The starting design was a nanobody modelled against an ester cyclase from Actinomycetes, which it met with all three CDR loops and part of its framework.

Target sequence: MRGDASVQDANKALARYWFDEGWTRGNVGVADRVFAPGFLLDGEPVGPEGPRRSVRRRHAAFAGLTVEVGLQIAEGPWVATWFTTRATHVGEFAGIAPTGRTVTSEGVQLWRVEDGLVVEDRNVFDLWKVLSQLGATNRNG

Starting nanobody: QLQLVESGGGLVQAGGSMRLSCAASRNIRGYNIGWHRQAPGKQRELVAKINRFLTGYADSVKGRFTISRDNTKNTVYLQMNSLKVEDTAVYYCAAVNSSTFKLYWGQGTQVTVSS

Computed backbone of the complex, before any changes:
Amino acid sequence: MRGDASVQDANKALARYWFDEGWTRGNVGVADRVFAPGFLLDGEPVGPEGPRRSVRRRHAAFAGLTVEVGLQIAEGPWVATWFTTRATHVGEFAGIAPTGRTVTSEGVQLWRVEDGLVVEDRNVFDLWKVLSQLGATNRNG
Amino acid sequence: QLQLVESGGGLVQAGGSMRLSCAASRNIRGYNIGWHRQAPGKQRELVAKINRFLTGYADSVKGRFTISRDNTKNTVYLQMNSLKVEDTAVYYCAAVNSSTFKLYWGQGTQVTVSS
Repeated sequence: MRGDASVQDANKALARYWFDEGWTRGNVGVADRVFAPGFLLDGEPVGPEGPRRSVRRRHAAFAGLTVEVGLQIAEGPWVATWFTTRATHVGEFAGIAPTGRTVTSEGVQLWRVEDGLVVEDRNVFDLWKVLSQLGATNRNG
Repeated sequence: QLQLVESGGGLVQAGGSMRLSCAASRNIRGYNIGWHRQAPGKQRELVAKINRFLTGYADSVKGRFTISRDNTKNTVYLQMNSLKVEDTAVYYCAAVNSSTFKLYWGQGTQVTVSS
């Protein structure tokens, strides 16, 4: 049985692979196996270096980052992944000095995949949940 | 490089309605946008948030406030209904870029709810 279902399962597995190896383990070297050279992040042509930079930035500010994959939905070349995150704030983030706090958040990553490589990402991550847990909204009370 | 300008604040009677606007200087599609408020002597709190897929609200405003966006105008709105005196605050629009994590704040607009 090969066809759309087989491709959709492969696309879900590719997304899970990036969350496990890239985000959780920090293995940015795998980005070339995941993202196409012309990869678009919200319409911006960043290629695999964009995701590498994002992972490096996050790991510099947060220790013990884990990203857990939840629901995945796929249709045609598209895969959407709902994920949750947990990490400890140990470096400067968004202008906030390290707090030592454990923070949690969630998001949805929507990918378009062609020939086994991600060509487009339109993601949503709940940054206000992170910033609130870090006290970023508590200005001059 | 992102500039946010709030408008629409003012004086309103309790039970009334008011709509705040947050105009952005550029496309906000990839941003997490939030409305925050700071009452006198209180810490600033997030009251509503919006991104590409989801909205969220603080319990204190749920059912009364609605956040929305008009991407063609790069503008985010806060519709405030059934206003209470305790909603009196300076309301701030804020945006955080999901790629760079840069946080931008507007200058705020005063909302005063009189009994």

Residues are numbered sequentially along each chain, not by an antibody scheme. The binder's Asn32, His36, Ala94, Val96 and Leu103 gathered around a hydrophobic target helix bearing Leu127, Trp128 and Leu131. CDR2 lay against target Val124, with binder Lys49 and Arg52 forming salt bridges to target Asp126 and Asp42, respectively. In CDR3, Phe101 rested against target Arg57, Arg58, Phe93 and Leu127. All structures and binding outcomes here were computed, and none was tested by experiment.

## Variant 1

Next to the starting design, the variant with p.Arg52Tyr, p.Ala95Met and p.Phe101His was predicted to bind better. Tyr52 traded the salt bridge to target Asp42 for a hydrogen bond and removed a positive charge beside target Arg122, plausibly easing repulsion. His101 added a hydrogen bond to target Arg58, while Met95 remained peripheral. All three were carried forward in the template, the best design so far.

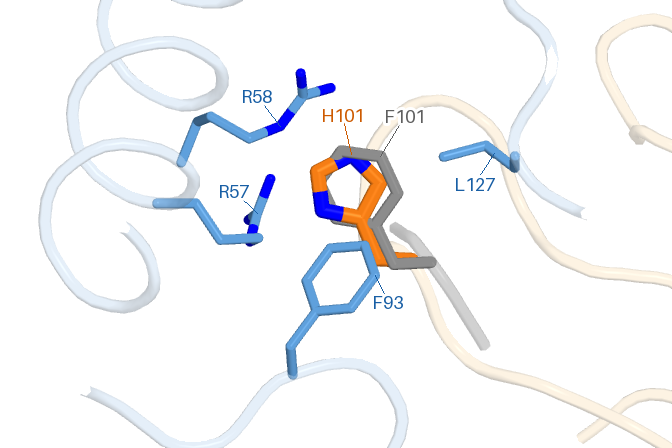
The p.Phe101His substitution, old side chain gray and new orange, with target Arg57, Arg58, Phe93 and Leu127 in blue. Here and below, any dashes link polar atoms that lie close in one sampled model; some don't hold up in repeat predictions, and the text doesn't count them.

## Variant 2

What p.Arg29Ser and p.Asn97Pro did was reduce predicted binding. Both positions lost only faint contacts, but binder Tyr52 also lost its hydrogen bond to target Asp42. Proline restricts the backbone and may have shifted the loops.

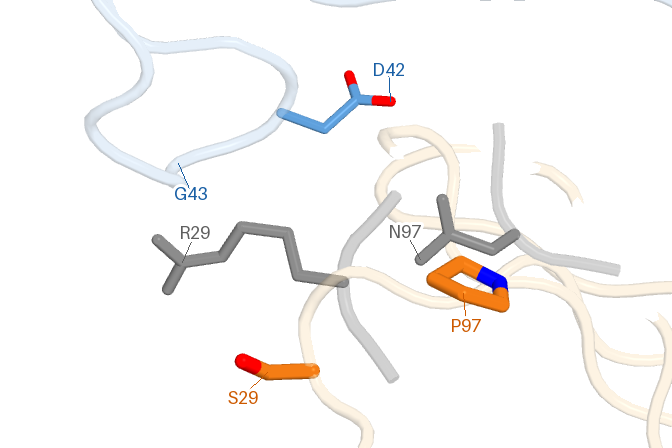
The p.Arg29Ser and p.Asn97Pro substitutions, with target Asp42 and Gly43.

## Variant 3

The model suggested that p.Asn32Leu, p.Ala94Val and p.Thr100Tyr left affinity far lower than before. No reliable complex emerged. In the template, binder Asn32 and Ala94 both lay against target Trp128, where bulkier replacements may not have fitted.

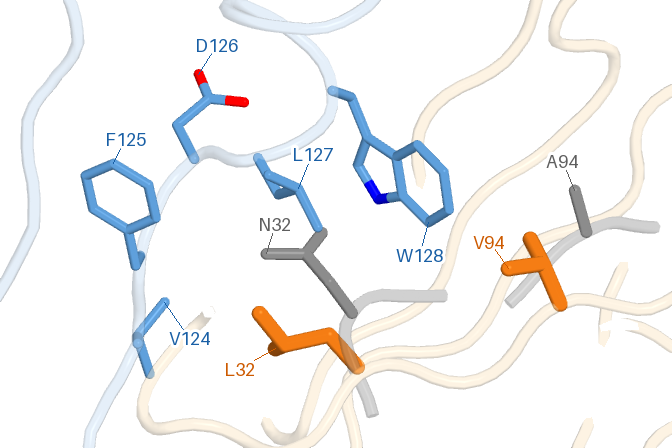
The p.Asn32Leu and p.Ala94Val substitutions, with target Val124 through Trp128.

## Variant 4

Compared with the template, the p.Tyr52Ala and p.Leu54Tyr variant was expected to bind worse. Alanine, lacking both ring and hydroxyl, gave up the hydrogen bond to target Asp42. Both new residues merely grazed target Val124, so a tyrosine two positions along apparently could not compensate.

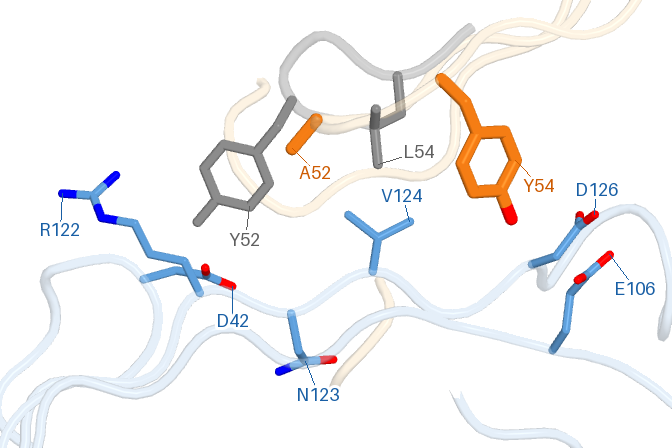
The p.Tyr52Ala and p.Leu54Tyr substitutions, with target Asp42, Val124 and Asp126.

## Variant 5

Together, p.Asn32Ile and p.His101Leu sharply reduced predicted binding. The nanobody could not be placed with confidence. Both substitutions removed polar side chains, and leucine could not have reproduced histidine's hydrogen bond to target Arg58, though either change might have been responsible.

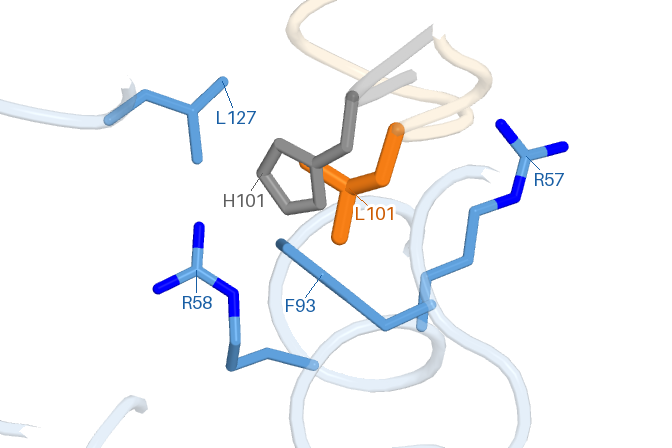
The p.His101Leu substitution, with target Arg57, Arg58, Phe93 and Leu127.

## Variant 6

According to the model, p.Ser98Arg and p.Ser99Asp left affinity higher than before. Where serine had only brushed the target, Arg98 formed a salt bridge with target Asp42. Asp99 kept the backbone hydrogen bond to target Arg57, adding salt bridges to target Arg53 and Arg57 and a hydrogen bond to target Ser54. Complementary charges probably explained the gain, and both substitutions joined the template.

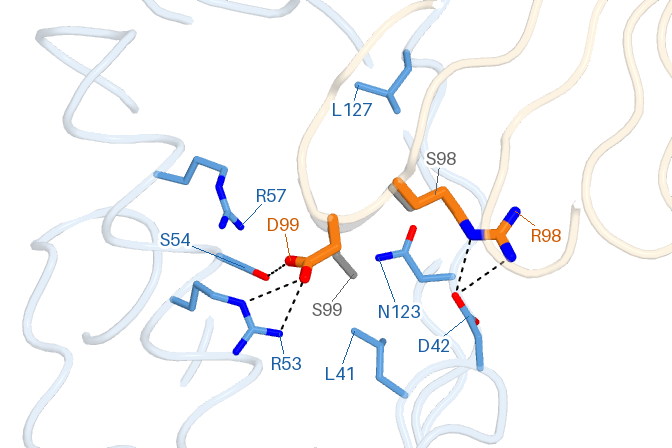
The p.Ser98Arg and p.Ser99Asp substitutions, with target Asp42, Arg53, Ser54 and Arg57.

## Variant 7

Next to the new template, the p.Asn51Pro and p.Leu103Phe variant was predicted to bind far worse. Both positions kept their partners, target Val124 for Pro51 and target Trp128 and Leu131 for Phe103, so direct contacts explained little. Binder Asn32 lost a hydrogen bond to the backbone of target Phe125, perhaps reflecting a wider shift.

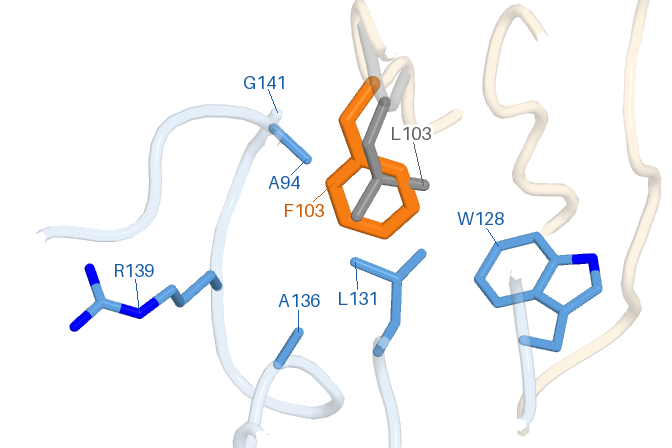
The p.Leu103Phe substitution, with target Ala94, Trp128 and Leu131.

## Variant 8

The effect of p.Arg98Gly and p.Leu103Ile was to reduce computed binding. Glycine surrendered the salt bridge to target Asp42. Isoleucine, branched nearer the backbone than leucine, kept target Leu131 but exchanged target Trp128 for target Ala94. Either loss could have mattered.

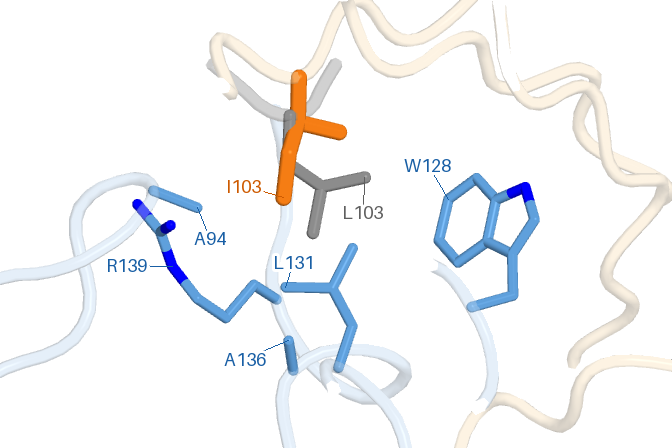
The p.Leu103Ile substitution, with target Ala94, Trp128 and Leu131.

## Variant 9

The model indicated that p.Tyr52Asn and p.His101Phe left affinity lower than before. The template's Tyr52 spanned target Asp42 and Arg122 through Val124, whereas the shorter asparagine scarcely reached Asp42. Phe101 still met target Phe93 and Leu127, making position 52 the likelier cause.

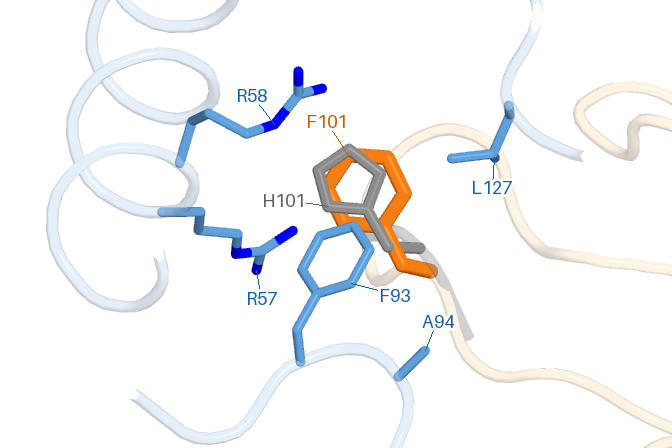
The p.His101Phe substitution, with target Arg57, Phe93, Ala94 and Leu127.

## Variant 10

Against the template, the p.Gly34Tyr and p.Met95Phe variant was expected to bind far worse. Modelling found no dependable binding arrangement. Both original residues sat at the fringe of target Trp128, and aromatic rings there may have crowded it or disturbed the nanobody's fold.

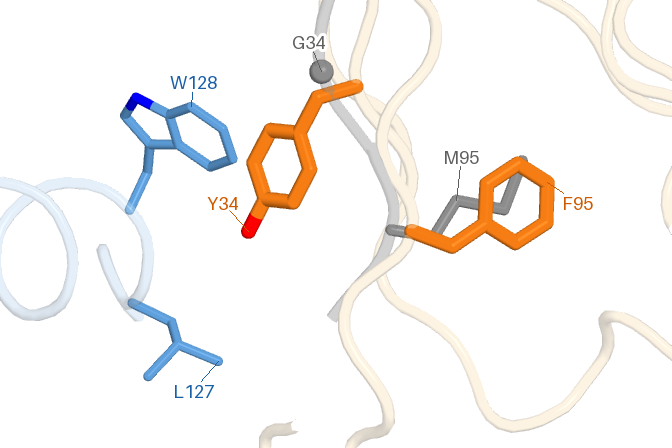
The p.Gly34Tyr and p.Met95Phe substitutions, with target Leu127 and Trp128.

## Variant 11

What p.Asn32Trp and p.Lys49Phe did was cut predicted binding severely. The binder's placement became uncertain. Phenylalanine could not replace lysine's salt bridge to target Asp126, and tryptophan was possibly too large where asparagine had bonded to the backbone of target Phe125.

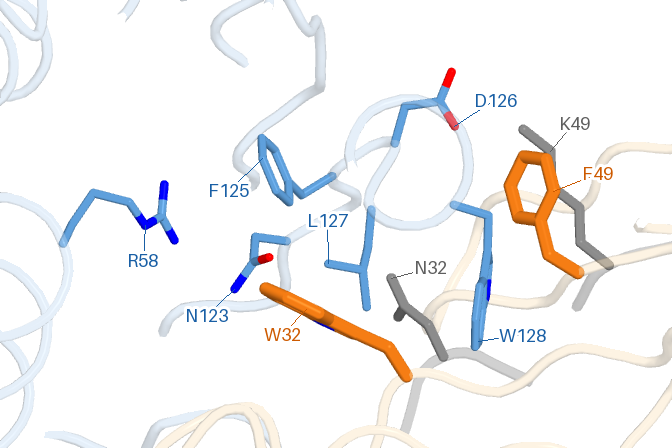
The p.Asn32Trp and p.Lys49Phe substitutions, with target Phe125, Asp126 and Trp128.

## Variant 12

The model suggested that p.Leu54Val and p.Asn97His left affinity higher than before. Val54 lay against target Val124, as leucine had, and His97, like asparagine, only skimmed target Leu127. Binder Asp99 even lost its salt bridge to target Arg53, so the contacts did not explain the gain. Both substitutions entered the template.

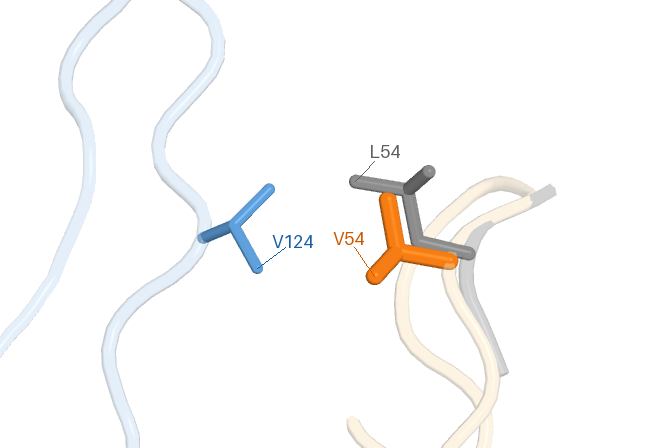
The p.Leu54Val substitution, with target Val124.

## Variant 13

Beside this template, the variant with p.Asn32Tyr, p.Ile33Tyr and p.Tyr52Glu was predicted to bind far worse. Tyr32 preserved the bond to the backbone of target Phe125, and Tyr33 made a backbone hydrogen bond to target Trp128. Glu52, however, lost nearly all of tyrosine's contacts, and its charge may have been repelled by target Asp42.

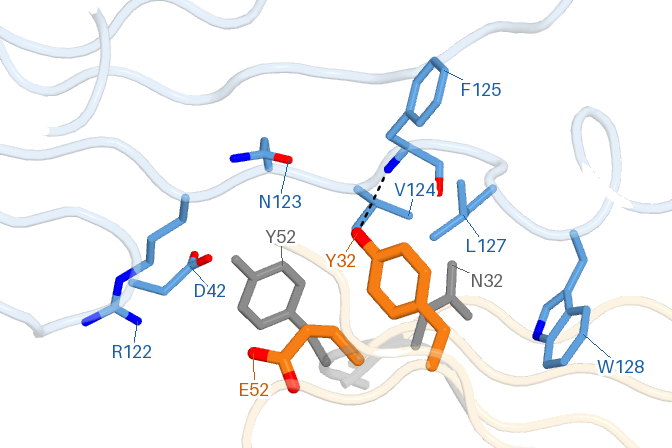
The p.Asn32Tyr and p.Tyr52Glu substitutions, with target Asp42, Val124 and Phe125.

## Variant 14

In combination, p.Val54Met and p.Thr100His weakened modelled binding. The longer, more flexible methionine did not stay on target Val124, while position 100 remained marginal. Binder Tyr52 and Arg44 also lost hydrogen bonds to target Asp42 and Asn140, respectively, which may have contributed.

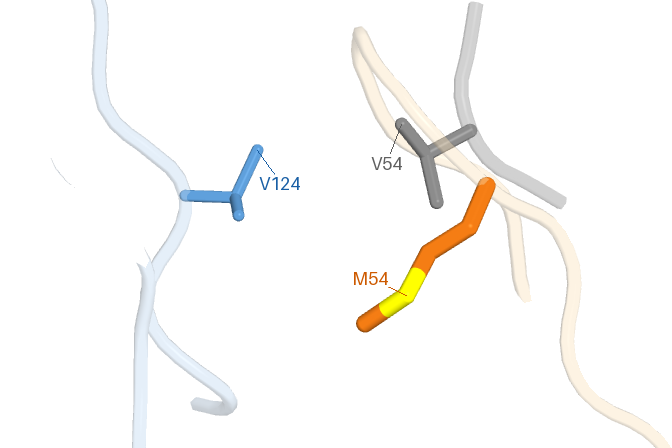
The p.Val54Met substitution, with target Val124.

## Variant 15

By the model's estimate, p.Tyr52Ser and p.Asp99Tyr left affinity far lower than before. Ser52 made no lasting contact, suggesting that a hydroxyl needed the ring's reach. Tyr99 kept the backbone hydrogen bond to target Arg57 but forfeited that salt bridge and the bond to target Ser54.

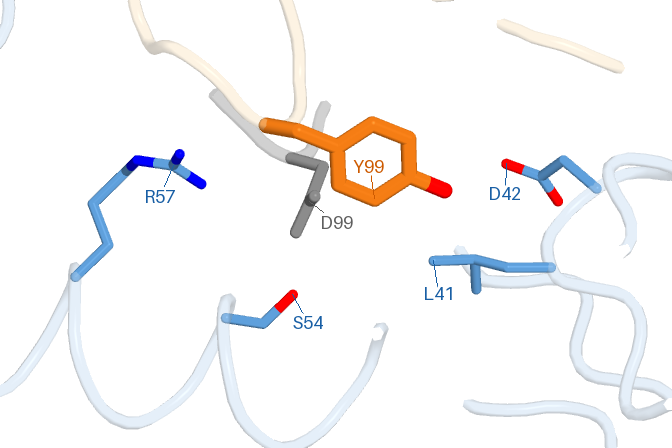
The p.Asp99Tyr substitution, with target Leu41, Ser54 and Arg57.

## Variant 16

Relative to the template, the p.Asn51Tyr and p.His101Ile variant was expected to bind worse. Tyr51 bonded to target Asp42 and the backbone of target Asn123, while binder Tyr52 lost its own bond to that backbone, suggesting competition. Ile101 kept hydrophobic contacts but lacked the hydrogen bond to target Arg58.

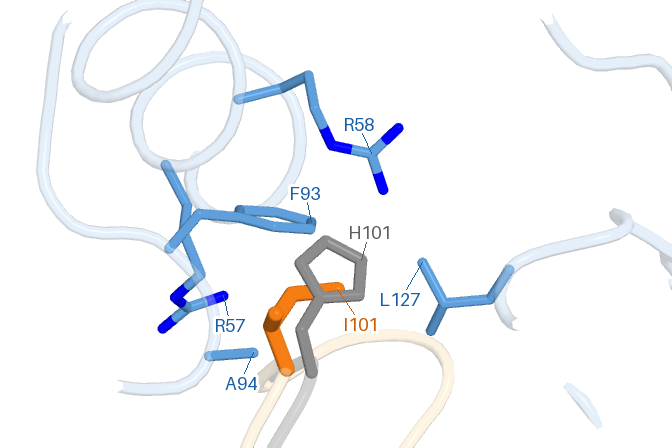
The p.His101Ile substitution, with target Arg57, Arg58, Phe93 and Leu127.

## What the predictions favored

Variant 12 was the best overall, with predicted binding far above that of the starting design. It carried p.Arg52Tyr, p.Leu54Val, p.Ala95Met, p.Asn97His, p.Ser98Arg, p.Ser99Asp and p.Phe101His.

Final nanobody: QLQLVESGGGLVQAGGSMRLSCAASRNIRGYNIGWHRQAPGKQRELVAKINYFVTGYADSVKGRFTISRDNTKNTVYLQMNSLKVEDTAVYYCAMVHRDTHKLYWGQGTQVTVSS

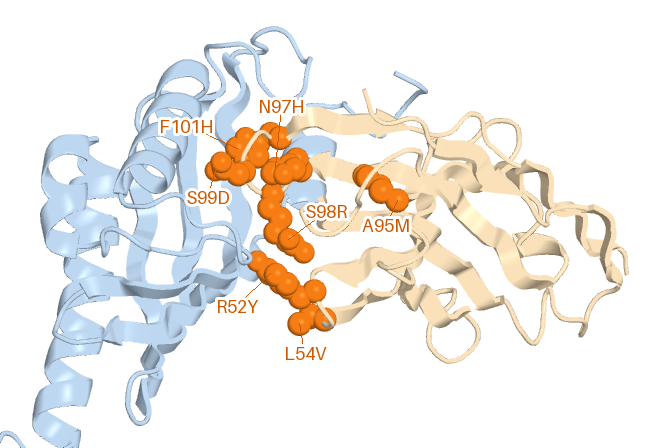
The final complex, target pale blue and binder pale orange, with side chains that differ from the start as orange spheres.

Because substitutions always came in groups, individual preferences remained inferences. The predictions favored a snug surface around target Leu127, Trp128 and Leu131, built from binder His36, Leu46, Ala94, Val96 and Leu103. Around it they favored matched charges: binder Lys49 with target Asp126, binder Arg98 with target Asp42, and binder Asp99 with target Arg57. They also preferred rings able both to pack and to hydrogen-bond, namely binder Tyr52 across target Asp42 and Arg122 through Val124, and binder His101 beside target Arg58 and Phe93.

The binder changes to avoid, on these predictions, were larger residues in place of Asn32, aromatic bulk at positions 34 and 95, proline at 51 or 97, small or charged residues at 52, purely hydrophobic ones at 101, and removal of the charges at 49, 98 and 99.